Side-chain swaps in a nanobody against a ChrR-like cupin domain

The starting design is a 120-residue nanobody that sets all three binding loops, CDR1 to CDR3, against strands and loops of a ChrR-like cupin domain-containing protein from Cyanophyceae. All structures and binding outcomes here are computed, and none has been measured.

Target sequence: MIYKDIFKQGYDYQALAWSPFREGVEIHKLYGADSGAEAALLKYEVGAKVPRHTHAGFEHIFILEGTQSDQNGTYEAGTLVINSPSTNHDVYSKDGCVVLIIWEKPVVMEN

Starting nanobody: QVQLVESGGGLVQPGGSLRLSCAASGFTFSEYLMSWVRQAPGEGFEWVSSISKRGRTYDGDSAKGRFTTSRDDAKNTLYLQMSNLQPEDTGVYYCATGAPTLGPHFLDSWGQGTQVTVSS

Here is the predicted structure of the unmutated complex.
């Protein structure tokens, strides 16, 4: 599967096929493996949040468009965030964003 | 504690209809995207449908044209109206918070399920 020009300025992320993930967050799945490794694009609507969760493996977040924030700061397009195993955060996007996200293992959601 | 309790399953003939319900408690139901997920015997989980807090519905391939998802926030209840059921729709139907697009590991909470059996 090839996503030509996906990192170029002006790429039309809205034209991709989006499925639900969480309230205010849609997902375009890239791959999943039996090991639990997953990759996807996530689209946050304005003001969307993801509840606090713990990383069981490494998580890579590439900010492609807009901004995403957690308790450590606000990240603009062009930023790579790497979350190490056993860390946790909650995430929100004041103005909306699109990110590429790669999980080594599924996260553990806080109830 | 979060609890999700499905009901309304049963045995139905091909072409028949069923209405599933999911009673929710222990959280603010009206603030969550809710989903229906099913599992046929010996198969993985299949996303059926989702509904946002504002009532936007998302239908999986199996649901398009046959199933309608709705919610009643005053009653903390999620519904799945199924029509034109076929043997391939046989399975356990679960309700969940969040959507299982990457698999059940990413669901926030889910119930024990209700059995739907479609056979002549």
């Amino acid at each position: 599967m090839i996503y030509k020009d996906i990192f170029k300025q002006g790429y039309d992320y809205q034209a991709l096929a989006w499925s639900p993930f969480r309230e205010g967050v849609e997902i375009h799945k890239l791959y999943g493996a039996d090991s639990g490794a997953e990759a996807a694009l996530l689209k946050y609507e304005v003001g969307a949040k993801v509840p606090r969760h713990t990383h069981a493996g490494f998580e890579h977040i590439f900010i492609l468009e807009g901004t995403q924030s957690d308790q450590n700061g606000t990240y603009e397009a062009g930023t790579l965030v790497i979350n190490s195993p056993s860390t946790n955060h909650d995430v929100y996007s004041k103005d909306g964003c699109v990110v590429l996200i790669i999980w080594e293992k599924p996260v553990v959601m806080e109830n | 504690q979060v609890q999700l309790v499905e009901s309304g399953g049963g045995l139905v003939q091909p072409g028949g209809s069923l209405r599933l319900s999911c009673a929710a408690s222990g959280f603010t139901f009206s603030e969550y995207l809710m989903s229906w997920v099913r599992q046929a015997p010996g198969e993985g989980f299949e996303w059926v449908s989702s509904i946002s807090k504002r009532g936007r519905t998302y239908d999986g391939d199996s649901a398009k044209g046959r199933f309608t998802t709705s919610r009643d926030d005053a009653k903390n209840t999620l519904y799945l109206q199924m029509s034109n059921l076929q043997p391939e729709d046989t399975g356990v139907y679960y309700c969940a918070t969040g959507a299982p697009t990457l698999g059940p590991h990413f669901l926030d909470s889910w119930g024990q399920g209700t059995q739907v059996t479609v056979s002549s």

Numbering runs sequentially along each chain, not by an antibody scheme. The nanobody gathers around target residues P20 to E23. Its CDR2 also reaches target E26, while CDR3 spreads toward target I27, K29, E38, W103 and P106. Every swap is in the nanobody, and each trial is compared with the parent sequence, the best design so far, which changes only when a variant beats it.

S52 in CDR2 only grazes target E23. Does the S52K variant lose affinity? Yes, it is predicted to. No reliable bound arrangement emerges. Lysine might seem to suit the nearby glutamates, but its length may be hard to accommodate here.

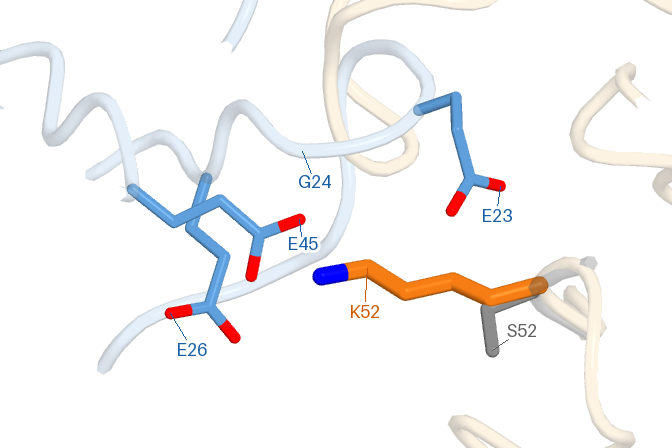
S52K laid onto the parent's pose near target E23, G24, E26 and E45, with the old side chain gray, the new one orange and the target blue. Dashes in these pictures mark polar contacts in a single prediction; a bond that most other predictions lack is treated as absent in the text.

Y32 in CDR1 also just brushes target E23. Is Y32R likely to hurt the interaction? Yes, it is expected to. The variant finds no convincing placement, a result that so faint an original contact does not explain.

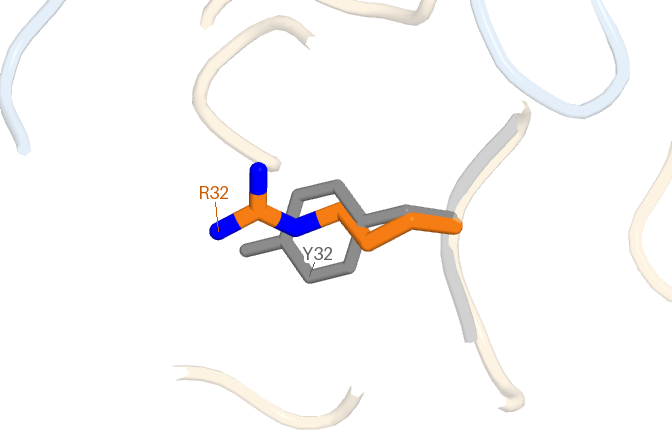
Y32R laid onto the parent's pose, with no target residue close enough to be drawn.

L33 in CDR1 rests against target P20, R22 and E23, and forms a backbone hydrogen bond to E23. Does binding survive L33N intact? No, predicted binding weakens. The complex becomes uncertain, perhaps because a polar amide replaces leucine's nonpolar surface poorly.

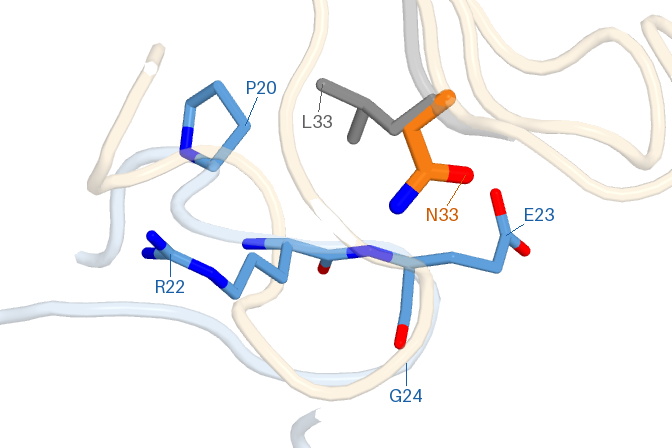
L33N laid onto the parent's pose beside target P20, R22, E23 and G24.

R56 in CDR2 forms a salt bridge with target E26. What does R56M do to binding strength? Predicted strength decreases, and the nanobody has no dependable position. Methionine is long but neutral, so the missing charge pair is the likely cause.

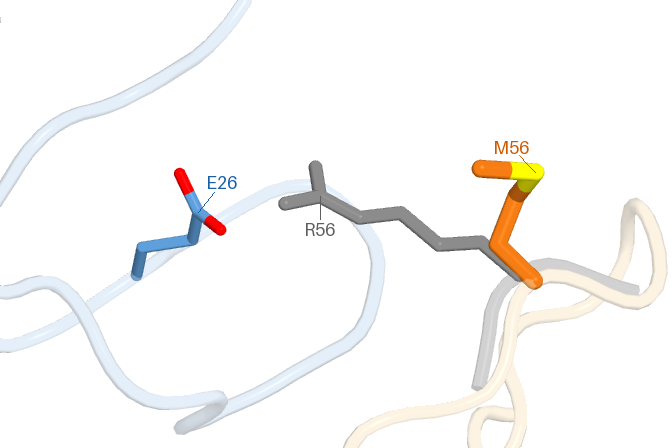
R56M laid onto the parent's pose beside target E26.

K53 in CDR2 lies against target E23 and makes a backbone hydrogen bond to it. Does K53M improve recognition? No, predicted recognition is about the same, and the parent stays. Methionine keeps both interactions, though nanobody F106 loses touch with target V107. The charge at 53 appears dispensable, plausibly because these contacts do not use it.

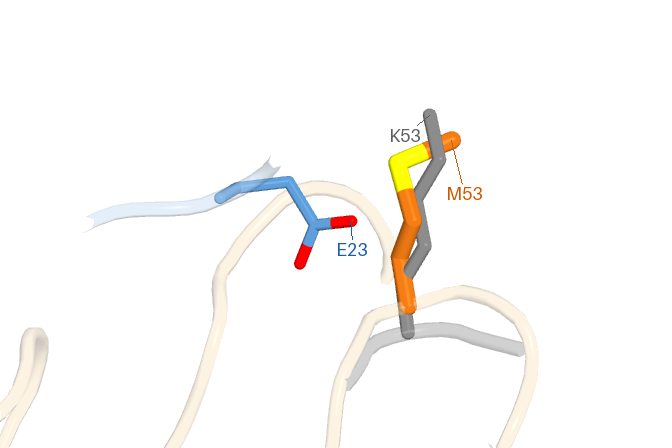
K53M beside target E23.

S50 in CDR2 sits against target P20, while S109 in CDR3 has no lasting contact. Does S50K+S109Q make the nanobody bind better? No, it is predicted to bind worse, with no clear docking position. Lysine could crowd target P20, but the two swaps cannot be judged separately.

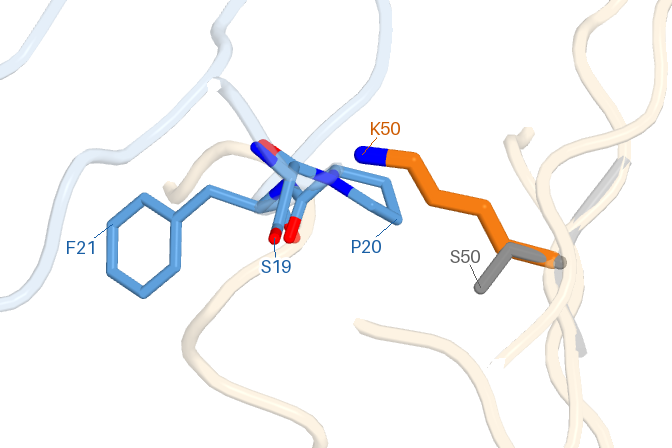
S50K laid onto the parent's pose near target S19, P20 and F21.

A99 in CDR3 touches target P20 and F21, and its backbone hydrogen-bonds to that of F21. Does A99L cost affinity? Yes, predicted affinity falls. No trustworthy complex forms, suggesting that a projecting, branched side chain is too bulky where the chains run so close.

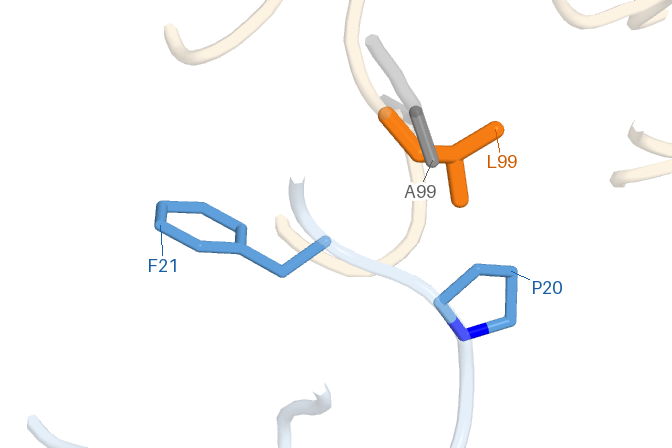
A99L beside target P20 and F21.

L33 still lies across target P20, R22 and E23. Would L33G harm the interaction? Yes, it likely would, and the modelled placement is unreliable. Glycine could still offer a backbone hydrogen bond, but it removes the side-chain surface and may loosen CDR1.

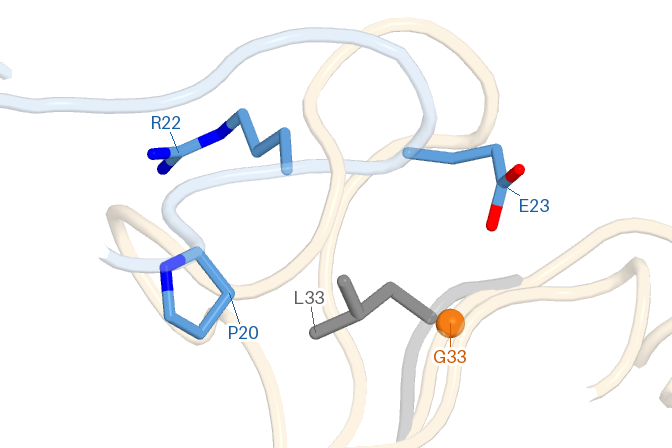
L33G laid onto the parent's pose near target P20, R22 and E23.

Y32 brushes target E23, while Y58 in CDR2 leans on target P20 and hydrogen-bonds to target E26. Does binding hold up under Y32M+Y58W? Yes, and it is predicted to improve greatly, so this variant becomes the parent sequence. M32 still only grazes E23, and W58 lies against both P20 and E26. The broader ring may cover the target better, or methionine may suit CDR1, but neither swap can be credited alone.

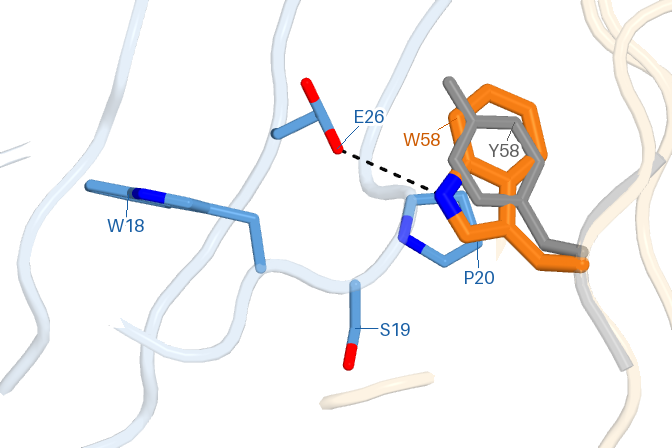
Y58W near target W18, S19, P20 and E26.

E31 in CDR1 has a glancing contact with target E23. In this parent, L33 meets target R22 and E23 and retains its backbone hydrogen bond. How does E31N+L33V affect binding strength? Predicted strength drops sharply, leaving no credible bound arrangement. Valine's shorter reach or the loss of E31's charge could be responsible.

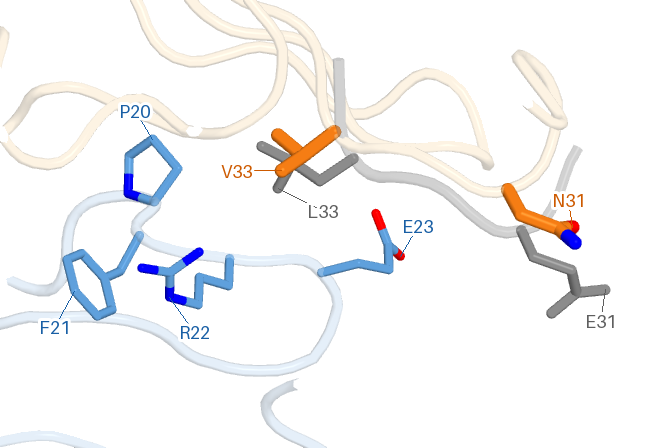
E31N+L33V near target P20, F21, R22 and E23.

A99 still contacts target P20 and F21, with its backbone hydrogen bond to F21. Does A99P confer better recognition? Yes, predicted recognition improves greatly, and the swap joins the parent sequence. P99 nestles against target F21 and R22, although the hydrogen bond is gone.

The rest of CDR3 adjusts. Nanobody P100 now meets target P20 and F21, and L102 also gains contact with F21. Nanobody T101 gives up its hydrogen bond to the target P20 backbone and its contact with target I27, while F106 leaves F21. Unlike leucine, proline is compact and restricts the backbone, so it may hold the loop in a shape that fits.

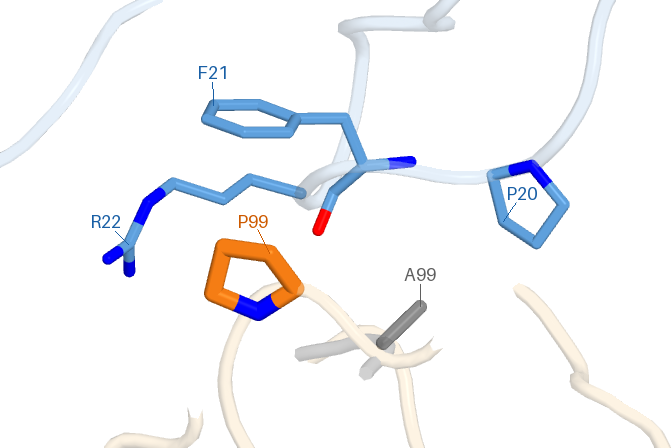
A99P beside target P20, F21 and R22.

W58 now covers target S19, P20 and E26 and hydrogen-bonds to E26. Does going back with W58Y give better binding? No, predicted binding is about the same, and W58 stays. Tyrosine keeps the P20 contact and the hydrogen bond. Either ring seems adequate in this parent, which cautions against crediting tryptophan alone for the earlier gain.

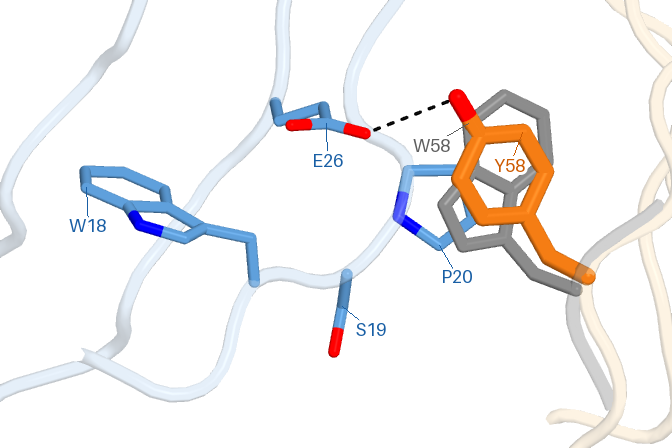
W58Y near target W18, S19, P20 and E26.

L33 here touches target P20, R22 and E23, with the backbone hydrogen bond to E23. Does L33T lose affinity? No, predicted affinity is roughly preserved, and the parent keeps leucine. Threonine gives up P20 and R22 but stays against E23, adding a side-chain hydrogen bond to the backbone one. A well-placed hydroxyl may offset the lost surface in a way that asparagine, glycine and valine could not, though those were tried on earlier parents, and valine alongside another swap.

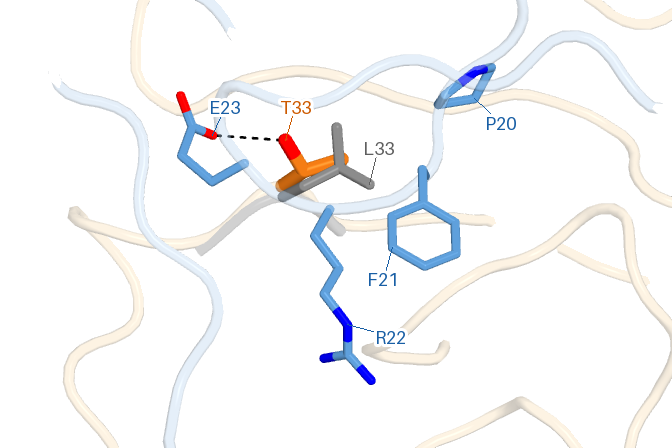
L33T near target P20, F21, R22 and E23.

G98 in CDR3 makes only light contact with target F21 and R22. Is G98S likely to hurt the interaction? Yes, it is predicted to hurt badly. No well-defined complex remains. The loop may need a backbone angle that favors glycine, or there may be no room for a side chain.

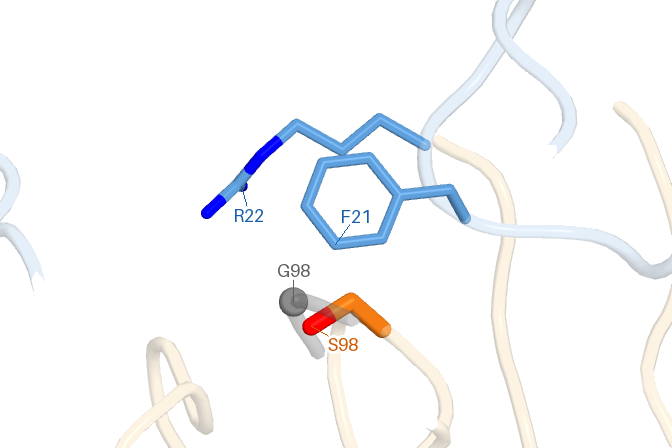
G98S beside target F21 and R22.

F106 in CDR3 presses against target E38, W103 and P106. Does binding come through F106Y intact? Yes, predicted binding is about unchanged, and the swap is not kept. Tyrosine retains those contacts and hydrogen-bonds to the backbone of target G36. The new bond may only repay the cost of taking the hydroxyl out of water.

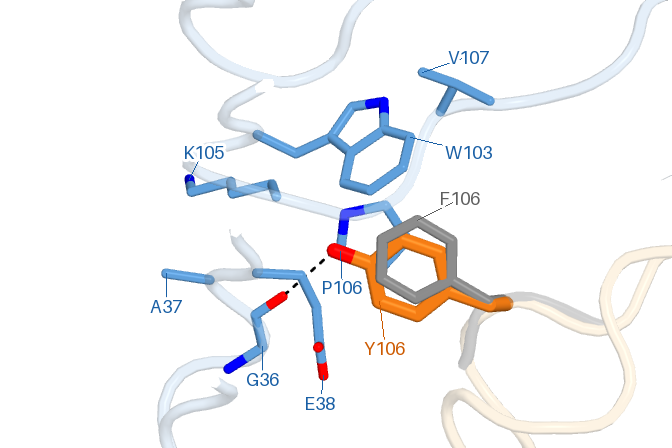
F106Y near target G36, E38, W103 and P106.

F106 therefore still rests on target E38, W103 and P106. What is the impact of F106W on binding strength? Predicted strength increases, and the swap enters the parent sequence. Tryptophan touches the same residues, while nanobody L102 loses contact with target W103. The contacts alone do not explain the gain, but the larger ring may fill this patch better than phenylalanine or tyrosine.

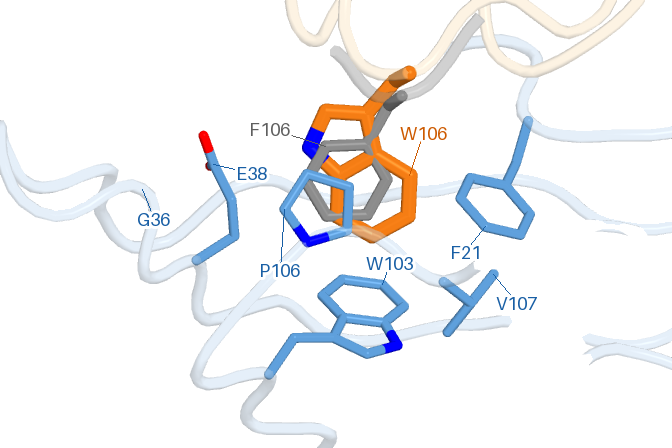
F106W near target F21, E38, W103 and P106.

In CDR3, L102 lies against target F21, I27 and K29, while D108 forms a salt bridge with target R22 and touches target M109. Does L102F+D108L improve recognition? No, predicted recognition is far worse, and the placement becomes doubtful. Leucine cannot keep the salt bridge, and phenylalanine may crowd its site; either or both could be the cause.

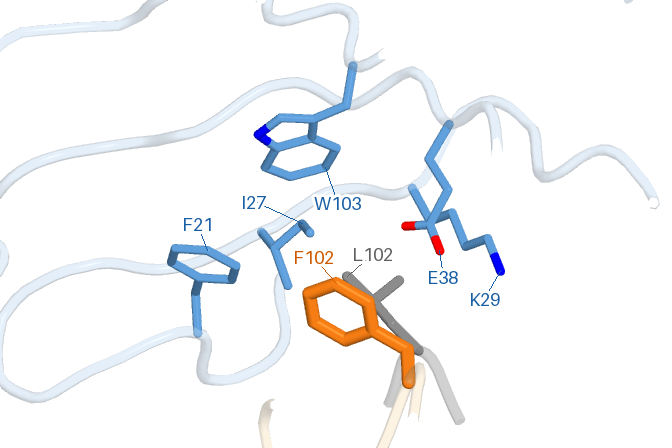
L102F near target F21, I27, K29, E38 and W103.

R56 still pairs with target E26. Does R56E make the nanobody bind better? No, it is predicted to bind much worse. E56 holds no lasting contact, and the nanobody shifts on the target. Like charges probably repel, and together with R56M this points to a need for positive charge here.

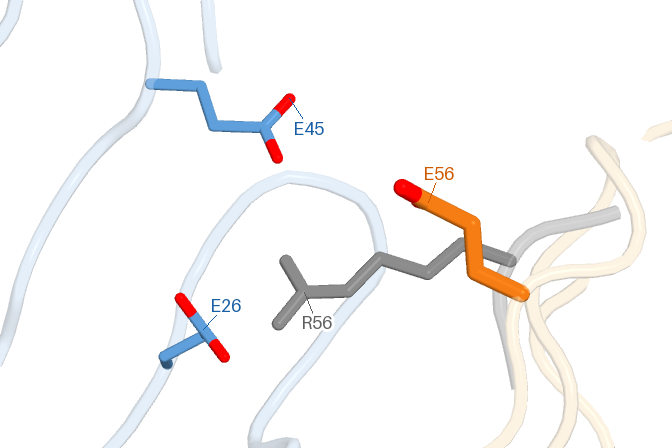
R56E near target E26 and E45.

P100 in CDR3 sits against target P20 and F21. Does P100I lose affinity? Yes, predicted affinity falls, and proline stays. Isoleucine makes no stable contact, although nanobody L102 regains target W103 and nanobody W106 reaches target V107. Proline's ring probably provides both a close fit and a loop shape that isoleucine cannot.

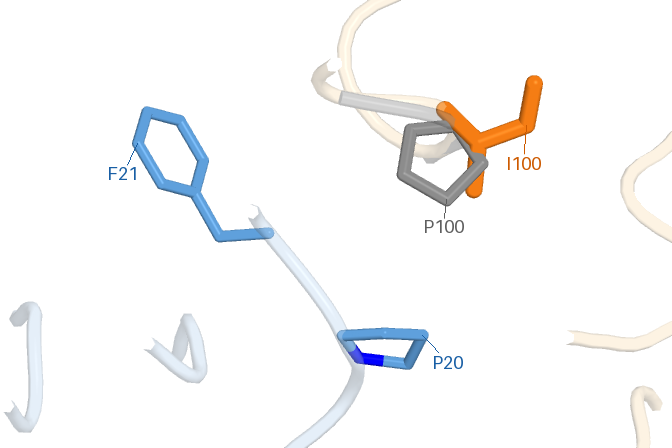
P100I near target P20 and F21.

The best design overall carries Y32M+Y58W+A99P+F106W. It is predicted to bind far better than the start, with a confidently modelled interface.

Final nanobody: QVQLVESGGGLVQPGGSLRLSCAASGFTFSEMLMSWVRQAPGEGFEWVSSISKRGRTWDGDSAKGRFTTSRDDAKNTLYLQMSNLQPEDTGVYYCATGPPTLGPHWLDSWGQGTQVTVSS

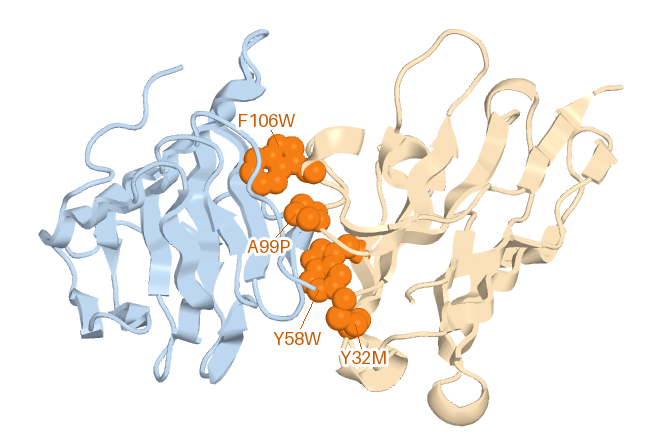
The whole final complex, with the target pale blue, the nanobody pale orange and the side chains that differ from the start as orange spheres.

For this target, the predictions favor a close fit around its P20, F21 and R22. In the nanobody, that means glycine at 98 and prolines at 99 and 100, with W47, S50 and L102 also touching this stretch. They favor arginine at 56 to pair with target E26, tryptophan or tyrosine at 58, and an aromatic ring, preferably tryptophan, at 106 against target E38, W103 and P106. Leucine or threonine serves at 33, and lysine or methionine at 53, both positions making backbone hydrogen bonds to target E23. Nanobody D108 pairs with target R22 and seems worth keeping, as do L102 and M32, though none of these choices is tested alone.

The predictions disfavor a neutral or acidic replacement at 56, serine at 98, branched side chains at 99 or 100, and glycine or asparagine at 33. They also disfavor adding positive charge at 32 or 52 simply because a target glutamate lies nearby.